The starting design was a 74-residue helical minibinder modelled against a bacterial molybdopterin oxidoreductase. All structures and binding outcomes described here came from computation, and none was measured.

Target sequence: MPDIQELVCIVCPLGCRMTVSGFSGDAASIAVEGNGCARGADYAVREATAPTRTVPSTVGIRGAALPRLPVKTARPVPKGAIMACMRVIRGVSVDAPVAMGAVIVEDLAGTGVQLVATRSMLAAE

Starting binder: DDDDDMDEEEFDRVMDIHAKIIDEGRAVREYKEEGEELFKDIMEKNKGNKKAVEDYQEMYDNFLDIVAAYYEEG

This is the structural model for those sequences.
Amino acid sequence: MPDIQELVCIVCPLGCRMTVSGFSGDAASIAVEGNGCARGADYAVREATAPTRTVPSTVGIRGAALPRLPVKTARPVPKGAIMACMRVIRGVSVDAPVAMGAVIVEDLAGTGVQLVATRSMLAAE
Amino acid sequence: DDDDDMDEEEFDRVMDIHAKIIDEGRAVREYKEEGEELFKDIMEKNKGNKKAVEDYQEMYDNFLDIVAAYYEEG
């Protein structure tokens, strides 16, 4: 029964490795260890209680050697929005060729976050 | 949106298996099997939480789509 989560602080360039605990159901009981600064502790609590994630997935692609194009969200999206994002992504199809970094969806599922290609894919011969 | 209570570790493992297949550019038997076992375990642990099960079911369907696109028998 783990109630421990490990994080890397992104608040400063040190990248402190932190441990967040106390998730047993009360946000006031959350504790942070390993932070190198007070800002890191605050970040850890927010990340642990309102997490965001980058969503890697695929979209359909026509005219390429493979039927799916790797994509990801350009920035992390709130965890509560991920299922909506994945549902939209599943319905997307594009035509080859596609360049790495191309914007596939400008505003994915109303999040304000772009969906971008993570690899180039050439048109099949 | 604060409408799910999926366990963070389980969610991260699901996202990791998706990323592995995508990063490798192919799905092999061991990734397919790992993902199927992961989702089976997650569904059992979350039975009784209808919202979590529905969300994980949709993630499983997406995993199957990725497997179908990249899977190599061998």

The binder rested on the target through its first and third helices. On helix 1, E8 and D12 formed salt bridges with the target's R53, F11 lay against that arginine and I82, and I22 covered the target's P56 and S57 on a strand. On helix 3, D55 and E58 paired with the target's R87, and D65 with its R90. Among these acids, M59 nestled against the target's M83 and M86, and N62 hydrogen-bonded to its S57. Each variant was built on the best design so far, called the template, and compared with it.

What N62D did to predicted binding was leave it about the same. The aspartate kept this helix 3 position's contacts with the target's S57 and M86, and turned its packing against R90 into a salt bridge. Burying a charge costs hydration, which may have offset the new pairing. The template kept N62.

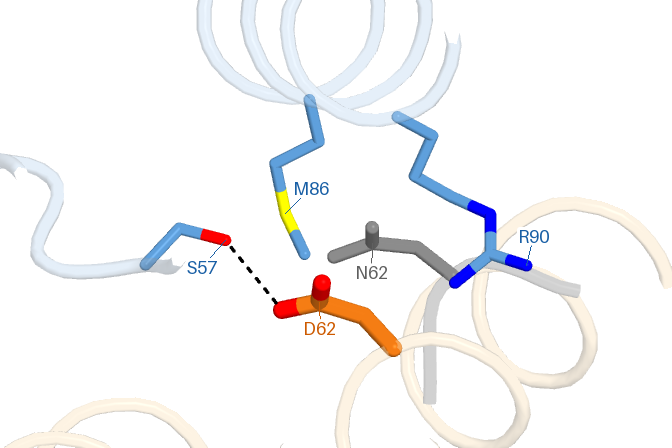
N62D beside the target's S57, M86 and R90, with the old side chain gray, the new one orange and target residues blue. The close-ups each come from a single predicted structure, whose polar contacts are dashed; a bond that most other predictions lack is treated as absent in the text.

Relative to the template, E8D/M15L was predicted to bind better. On helix 1, the shorter acid at position 8 switched partners from the target's R53 to K79. M15 had only grazed the target's P56, whereas L15 settled against R53, and the binder's A19 now met P56. Leucine suits the nonpolar stem of an arginine, though either mutation could have supplied the gain. Both entered the template.

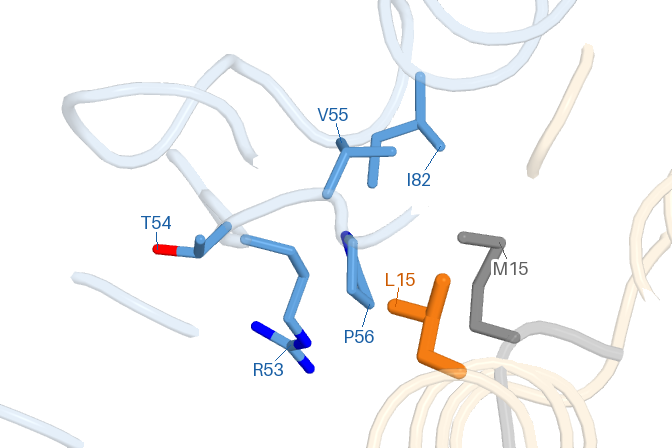
M15L with the target's R53, P56 and I82.

For F11E/Y70Q, the affinity prediction pointed sharply down. F11 on helix 1 had rested on the target's K79 and I82, and Y70 on helix 3 had lain against the target's P70. The variant could not be placed reliably, so its contacts were unknown. Replacing rings with flexible polar side chains plausibly removed nonpolar cover at opposite ends of the interface, and the pair was discarded.

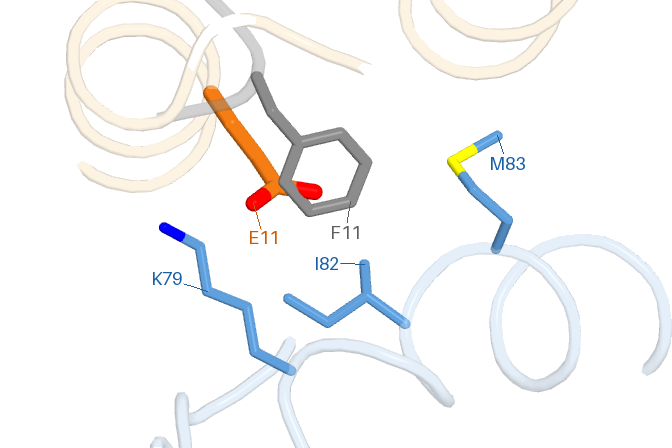
F11E near the target's K79, I82 and M83.

D3Y/A19Q was expected to strengthen the complex. Y3, in the N-terminal loop, only brushed the target's G80, as the aspartate had. On helix 1, Q19 lightly touched the target's T54 and P56, where alanine had packed on P56.

These faint contacts did not explain the gain, but others shifted. The binder's H18, N62 and D65 gained packing on the target's P56, S57 and T58, respectively. Meanwhile its I22, E58 and N62 lost packing on the target's S57, R87 and R90. The binder may have reseated along the strand, and both mutations were carried forward.

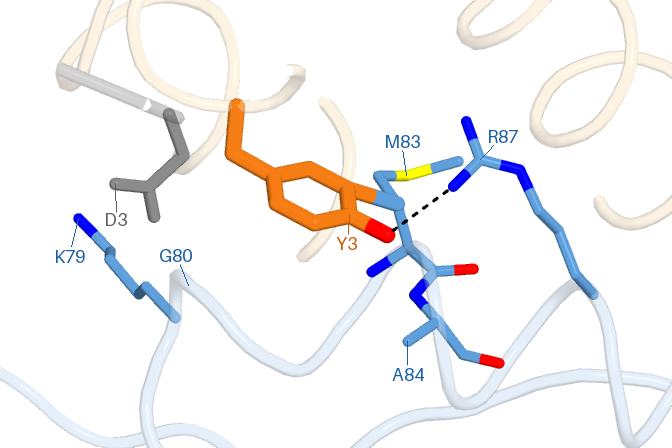
D3Y beside the target's K79, G80 and M83.

With E58K/M59F in the sequence, predicted affinity was much lower. On helix 3, E58 had been paired with the target's R90, and M59 had fitted against its M83 and M86. No dependable pose emerged. Lysine could have been repelled by the arginine, or a rigid ring could have crowded a site that suited flexible methionine. Neither mutation was kept.

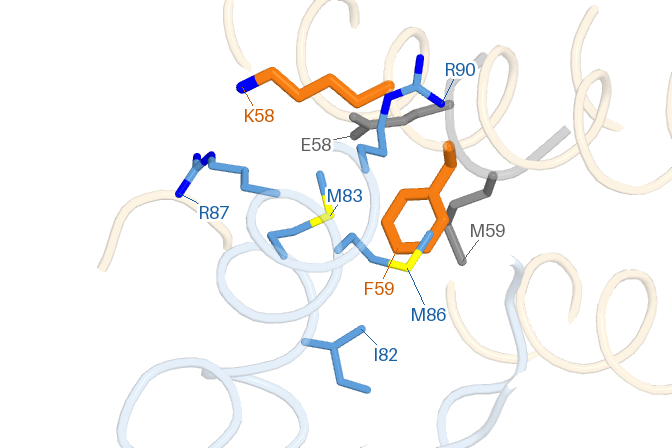
E58K/M59F facing the target's M83, M86, R87 and R90.

D2N/D55N came out far behind the template in the prediction. The loop residue D2 and helix 3's D55 had each formed a salt bridge with the target's R87. N2 had no lasting contact, and N55 retained only its packing on the target's M83. Asparagine has nearly the shape of aspartate without the charge, so lost attraction to R87 was the likely cause. The aspartates stayed.

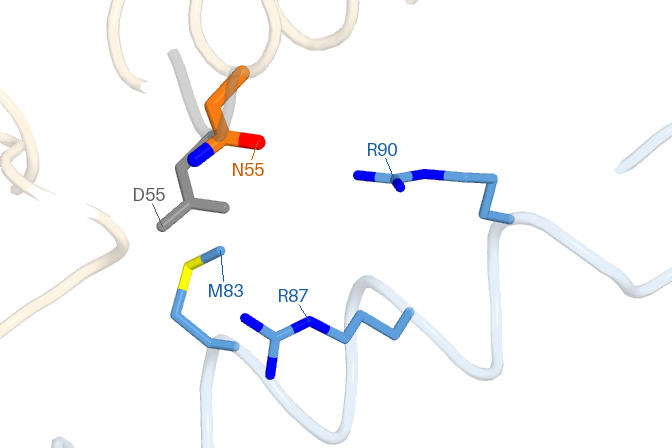
D55N with the target's M83, R87 and R90.

The modelled effect of E33K was to weaken binding greatly. E33 sat on helix 2 without a steady target partner, yet the variant had no trustworthy pose. Direct contacts could not account for this. The charge reversal might have disturbed the binder's fold or reduced its overall attraction to a basic surface. E33 was retained.

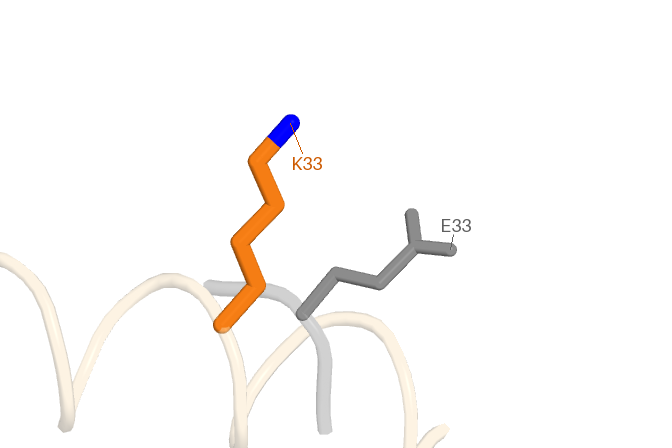
E33K, with no target residue close enough to be drawn.

Compared with the template, Q19E/A68S was predicted to bind far worse. Q19 on helix 1 had skimmed the target's T54 and P56, and A68 on helix 3 had just reached the target's L66. The binder's placement became uncertain, which such light contacts did little to explain. Glutamate lacks glutamine's hydrogen-bond donor, and serine favors a helix less than alanine, so either might have contributed. Both were dropped.

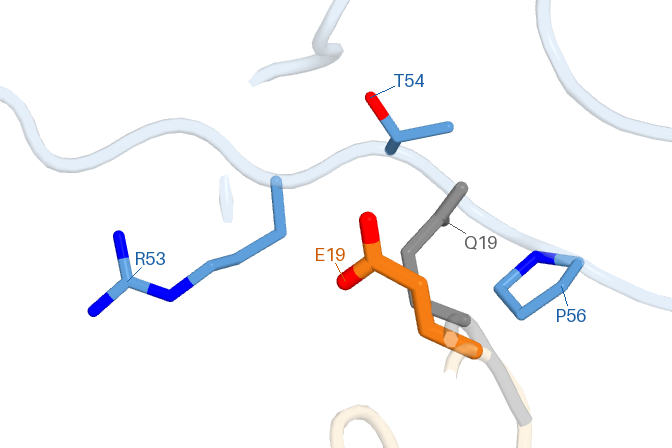
Q19E near the target's R53, T54 and P56.

Computed affinity fell steeply with D16V. D16 on helix 1 had formed a salt bridge with the target's R53, while valine found no regular partner. This single mutation suggested that the acid mattered, although valine's poor fit in helices could have added to the loss. The template was unchanged.

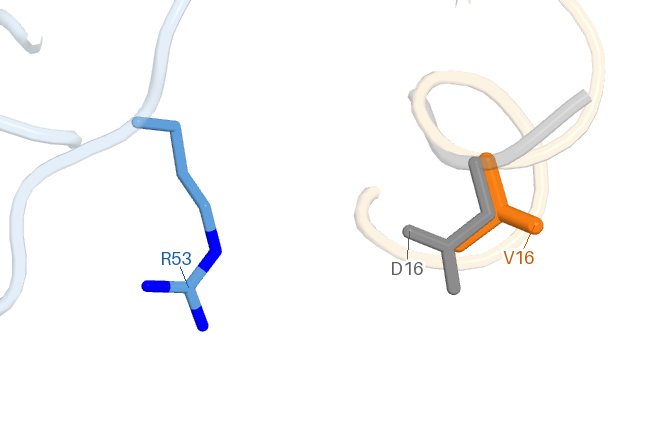
D16V beside the target's R53.

F11Y/I22L was expected to weaken the complex severely. On helix 1, F11 had been tucked against the target's K79, I82 and M83, and I22 against its P56 and T118. The variant yielded no convincing pose. A buried hydroxyl without a partner or a relocated branch can each spoil a snug fit, so even these conservative swaps may have been too much. Neither was adopted.

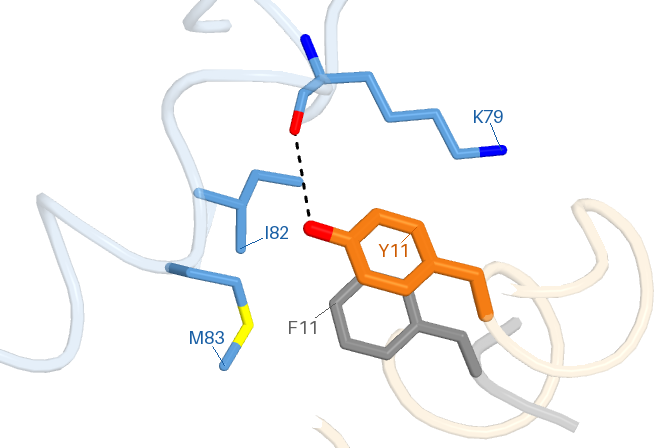
F11Y with the target's K79, I82 and M83.

Once Y3F/A69L was introduced, predicted affinity was far lower. The loop's Y3 had only a glancing contact with the target's G80. A69 on helix 3 had sat against the target's P70, with a backbone hydrogen bond to R119. There was no reliable pose to inspect, but leucine may have been too bulky for so close an approach. The lost tyrosine hydroxyl could not be excluded as a cause, and the pair was set aside.

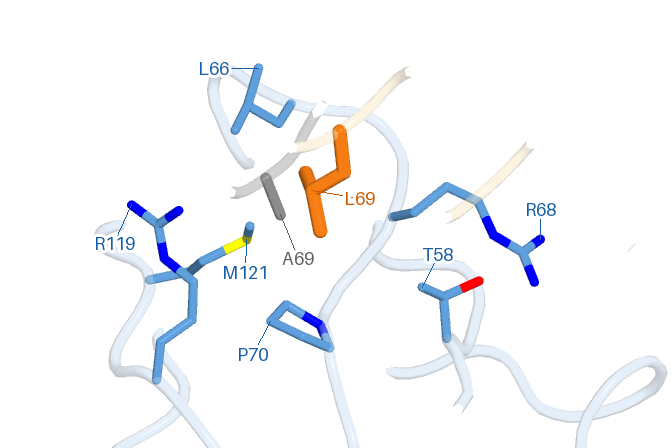
A69L among the target's L66, R68, P70 and R119.

In the model, H18V/N62S finished well behind the template. V18 on helix 1 still lay on the target's P56, as histidine had. On helix 3, however, S62 rested on the target's R90 and lacked N62's hydrogen bonds to S57 and T58. The binder's D65 also lost the target's T58 and R68, including a salt bridge to the latter. New packing by the binder's Q19, I22 and E58 evidently did not compensate. Serine may have been too short to hold the strand, and the template stood.

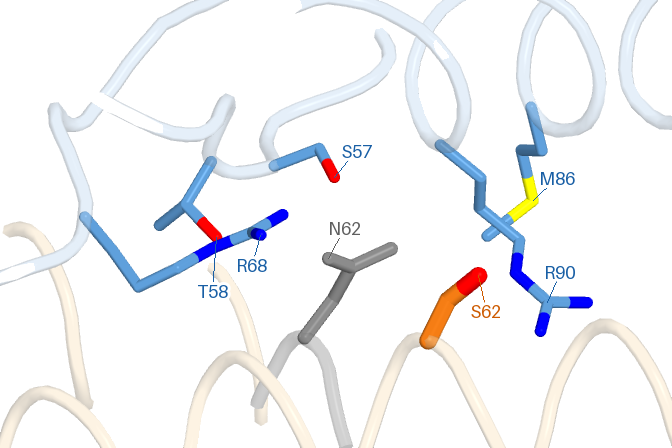
N62S with the target's S57, T58, R68 and R90.

What D8E/D65E did to modelled binding was weaken it drastically. D8 on helix 1 had by now only a light contact with the target's K79, while D65 on helix 3 lay against the target's T58 and R68 and paired with that arginine. The variant's pose was unreliable. Both mutations preserved charge and added a methylene, suggesting that reach mattered at one or both sites. The shorter acids remained.

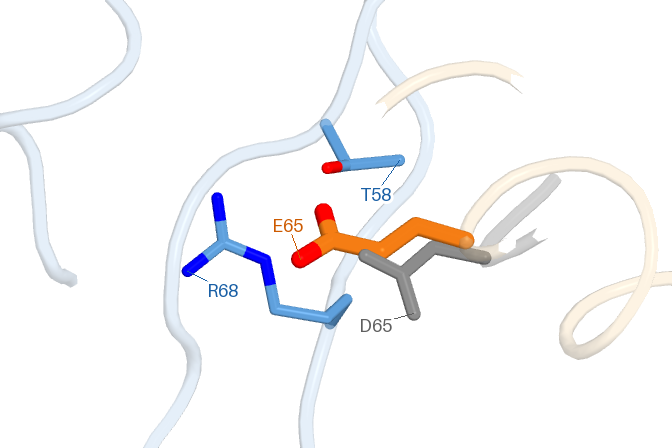
D65E near the target's T58 and R68, with the variant laid onto the earlier design's pose.

Against the template, H18F/Y70F was predicted to bind much worse. Position 18 left the target's P56 for M86. F70 kept the target's P70 and met T58, but lost tyrosine's packing on R119 and its hydrogen bonds to T118, including the backbone. The binder's N62 traded the target's S57 for R90, and its D65 left T58, although Q19 and I22 gained packing. The missing hydroxyl, the new ring at 18 or both may have displaced the binder. Neither mutation went forward.

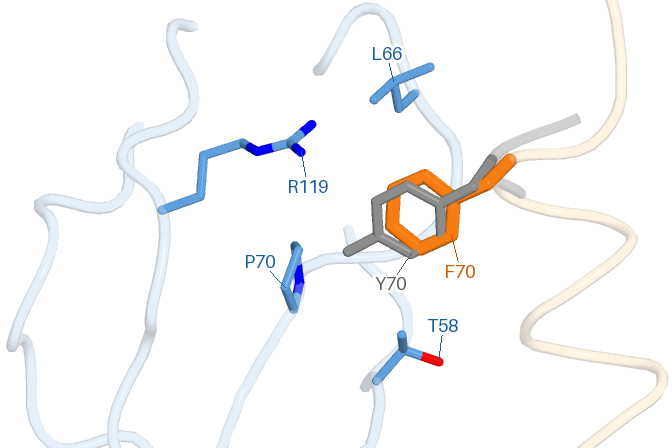
Y70F with the target's T58, P70 and R119, the old binder laid onto the new pose.

For Y3D/L15M, the affinity forecast dropped a long way. Both positions had reverted to their starting residues. D3 lost even the light touch on the target's G80, and M15 merely grazed the target's P56 and M86 instead of packing on R53. The binder's N62 regained packing on the target's R90. This supported the value of Y3, L15 or both, and they stayed in the template.

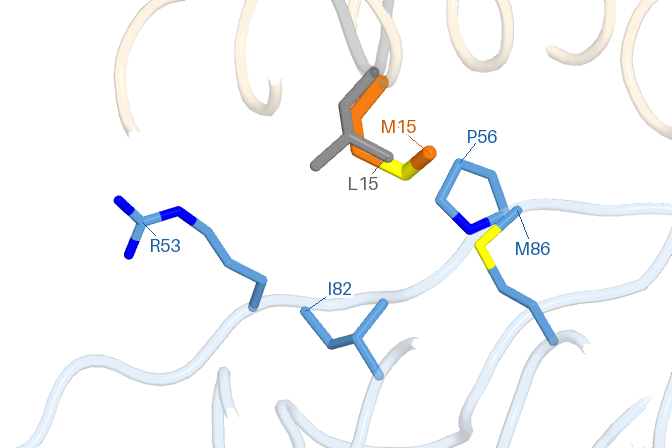
L15M near the target's R53, P56 and M86.

D12E was expected to weaken the complex greatly. D12 on helix 1 had bridged the target's R53 and K79, and the glutamate variant could not be positioned with confidence. Since the charge was unchanged, the longer side chain probably misplaced the carboxylate between these partners. D12 was kept.

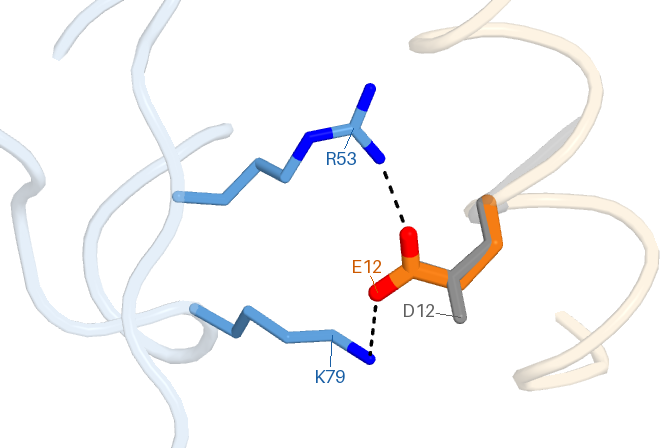
D12E with the target's R53 and K79.

With I22V/D55N in place, predicted affinity was lower. V22 still met the target's P56 and T118, with one carbon fewer. N55 stayed on the target's M83 and replaced the salt bridge to R87 with a hydrogen bond, while the binder's E58 gained packing on M83. The loss was milder than with D2N/D55N, perhaps because D2 remained charged, but D55N was never tried alone. The pair was not retained.

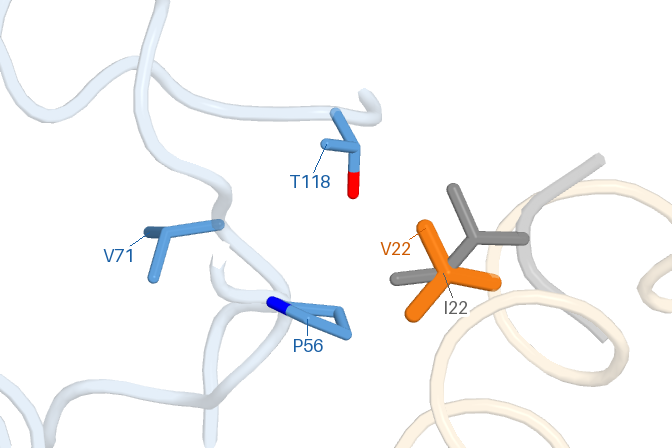
I22V beside the target's P56, V71 and T118.

H18S came out far ahead of the template in the prediction. Serine touched the target's P56 just as histidine had, and the binder's L15 gained packing on the target's I82. A small side chain may have let helix 1 settle closer. Valine and phenylalanine had appeared here only alongside other mutations, so they could not confirm a size rule. H18S joined the template.

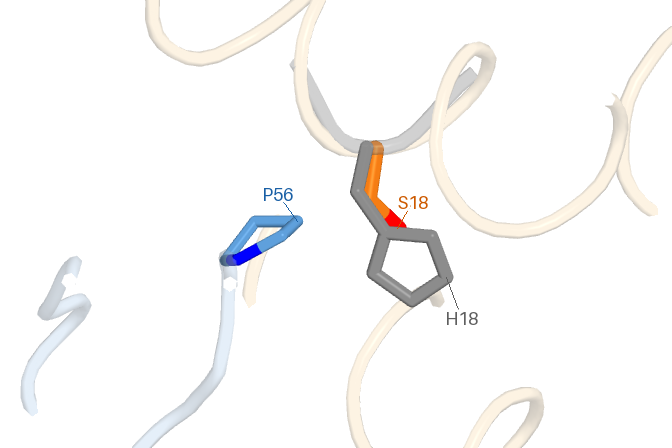
H18S at the target's P56, with the old binder laid onto the new pose.

The best design overall carried D3Y/E8D/M15L/H18S/A19Q. It was predicted to bind far better than the start, with a confidently modelled interface in which Y3 packed on the target's K79 and G80, and Q19 hydrogen-bonded to its T54.

Final binder: DDYDDMDDEEFDRVLDISQKIIDEGRAVREYKEEGEELFKDIMEKNKGNKKAVEDYQEMYDNFLDIVAAYYEEG

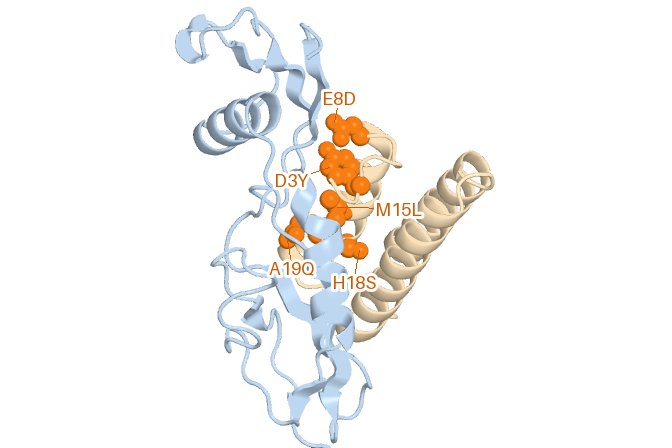
The whole final complex, with the target pale blue, the binder pale orange and side chains that differ from the start as orange spheres.

For this target, the predictions favored acids placed accurately against its basic residues. On helix 1, these were aspartates at 8, 12 and 16, facing the target's K79 and R53. On helix 3, D55, E58 and D65 met the target's R87, R90 and R68, respectively. Nonpolar cover came from the binder's F11, L15 and M59 over the target's I82, M83 and M86, and from its I22 over the target's P56.

The favored binder also had a small serine at 18, a tyrosine at 3, and hydrogen-bonding groups at Q19, N62 and Y70 for the target's T54, S57, T58 and T118. Aspartate was tolerated at 62. The predictions argued against removing or reversing negative charges, even on helix 2, and against lengthening D12. More tentatively, because the evidence came from paired mutations, they disfavored lengthening D65, enlarging M59 or A69, shortening N62, and altering F11, I22 or Y70.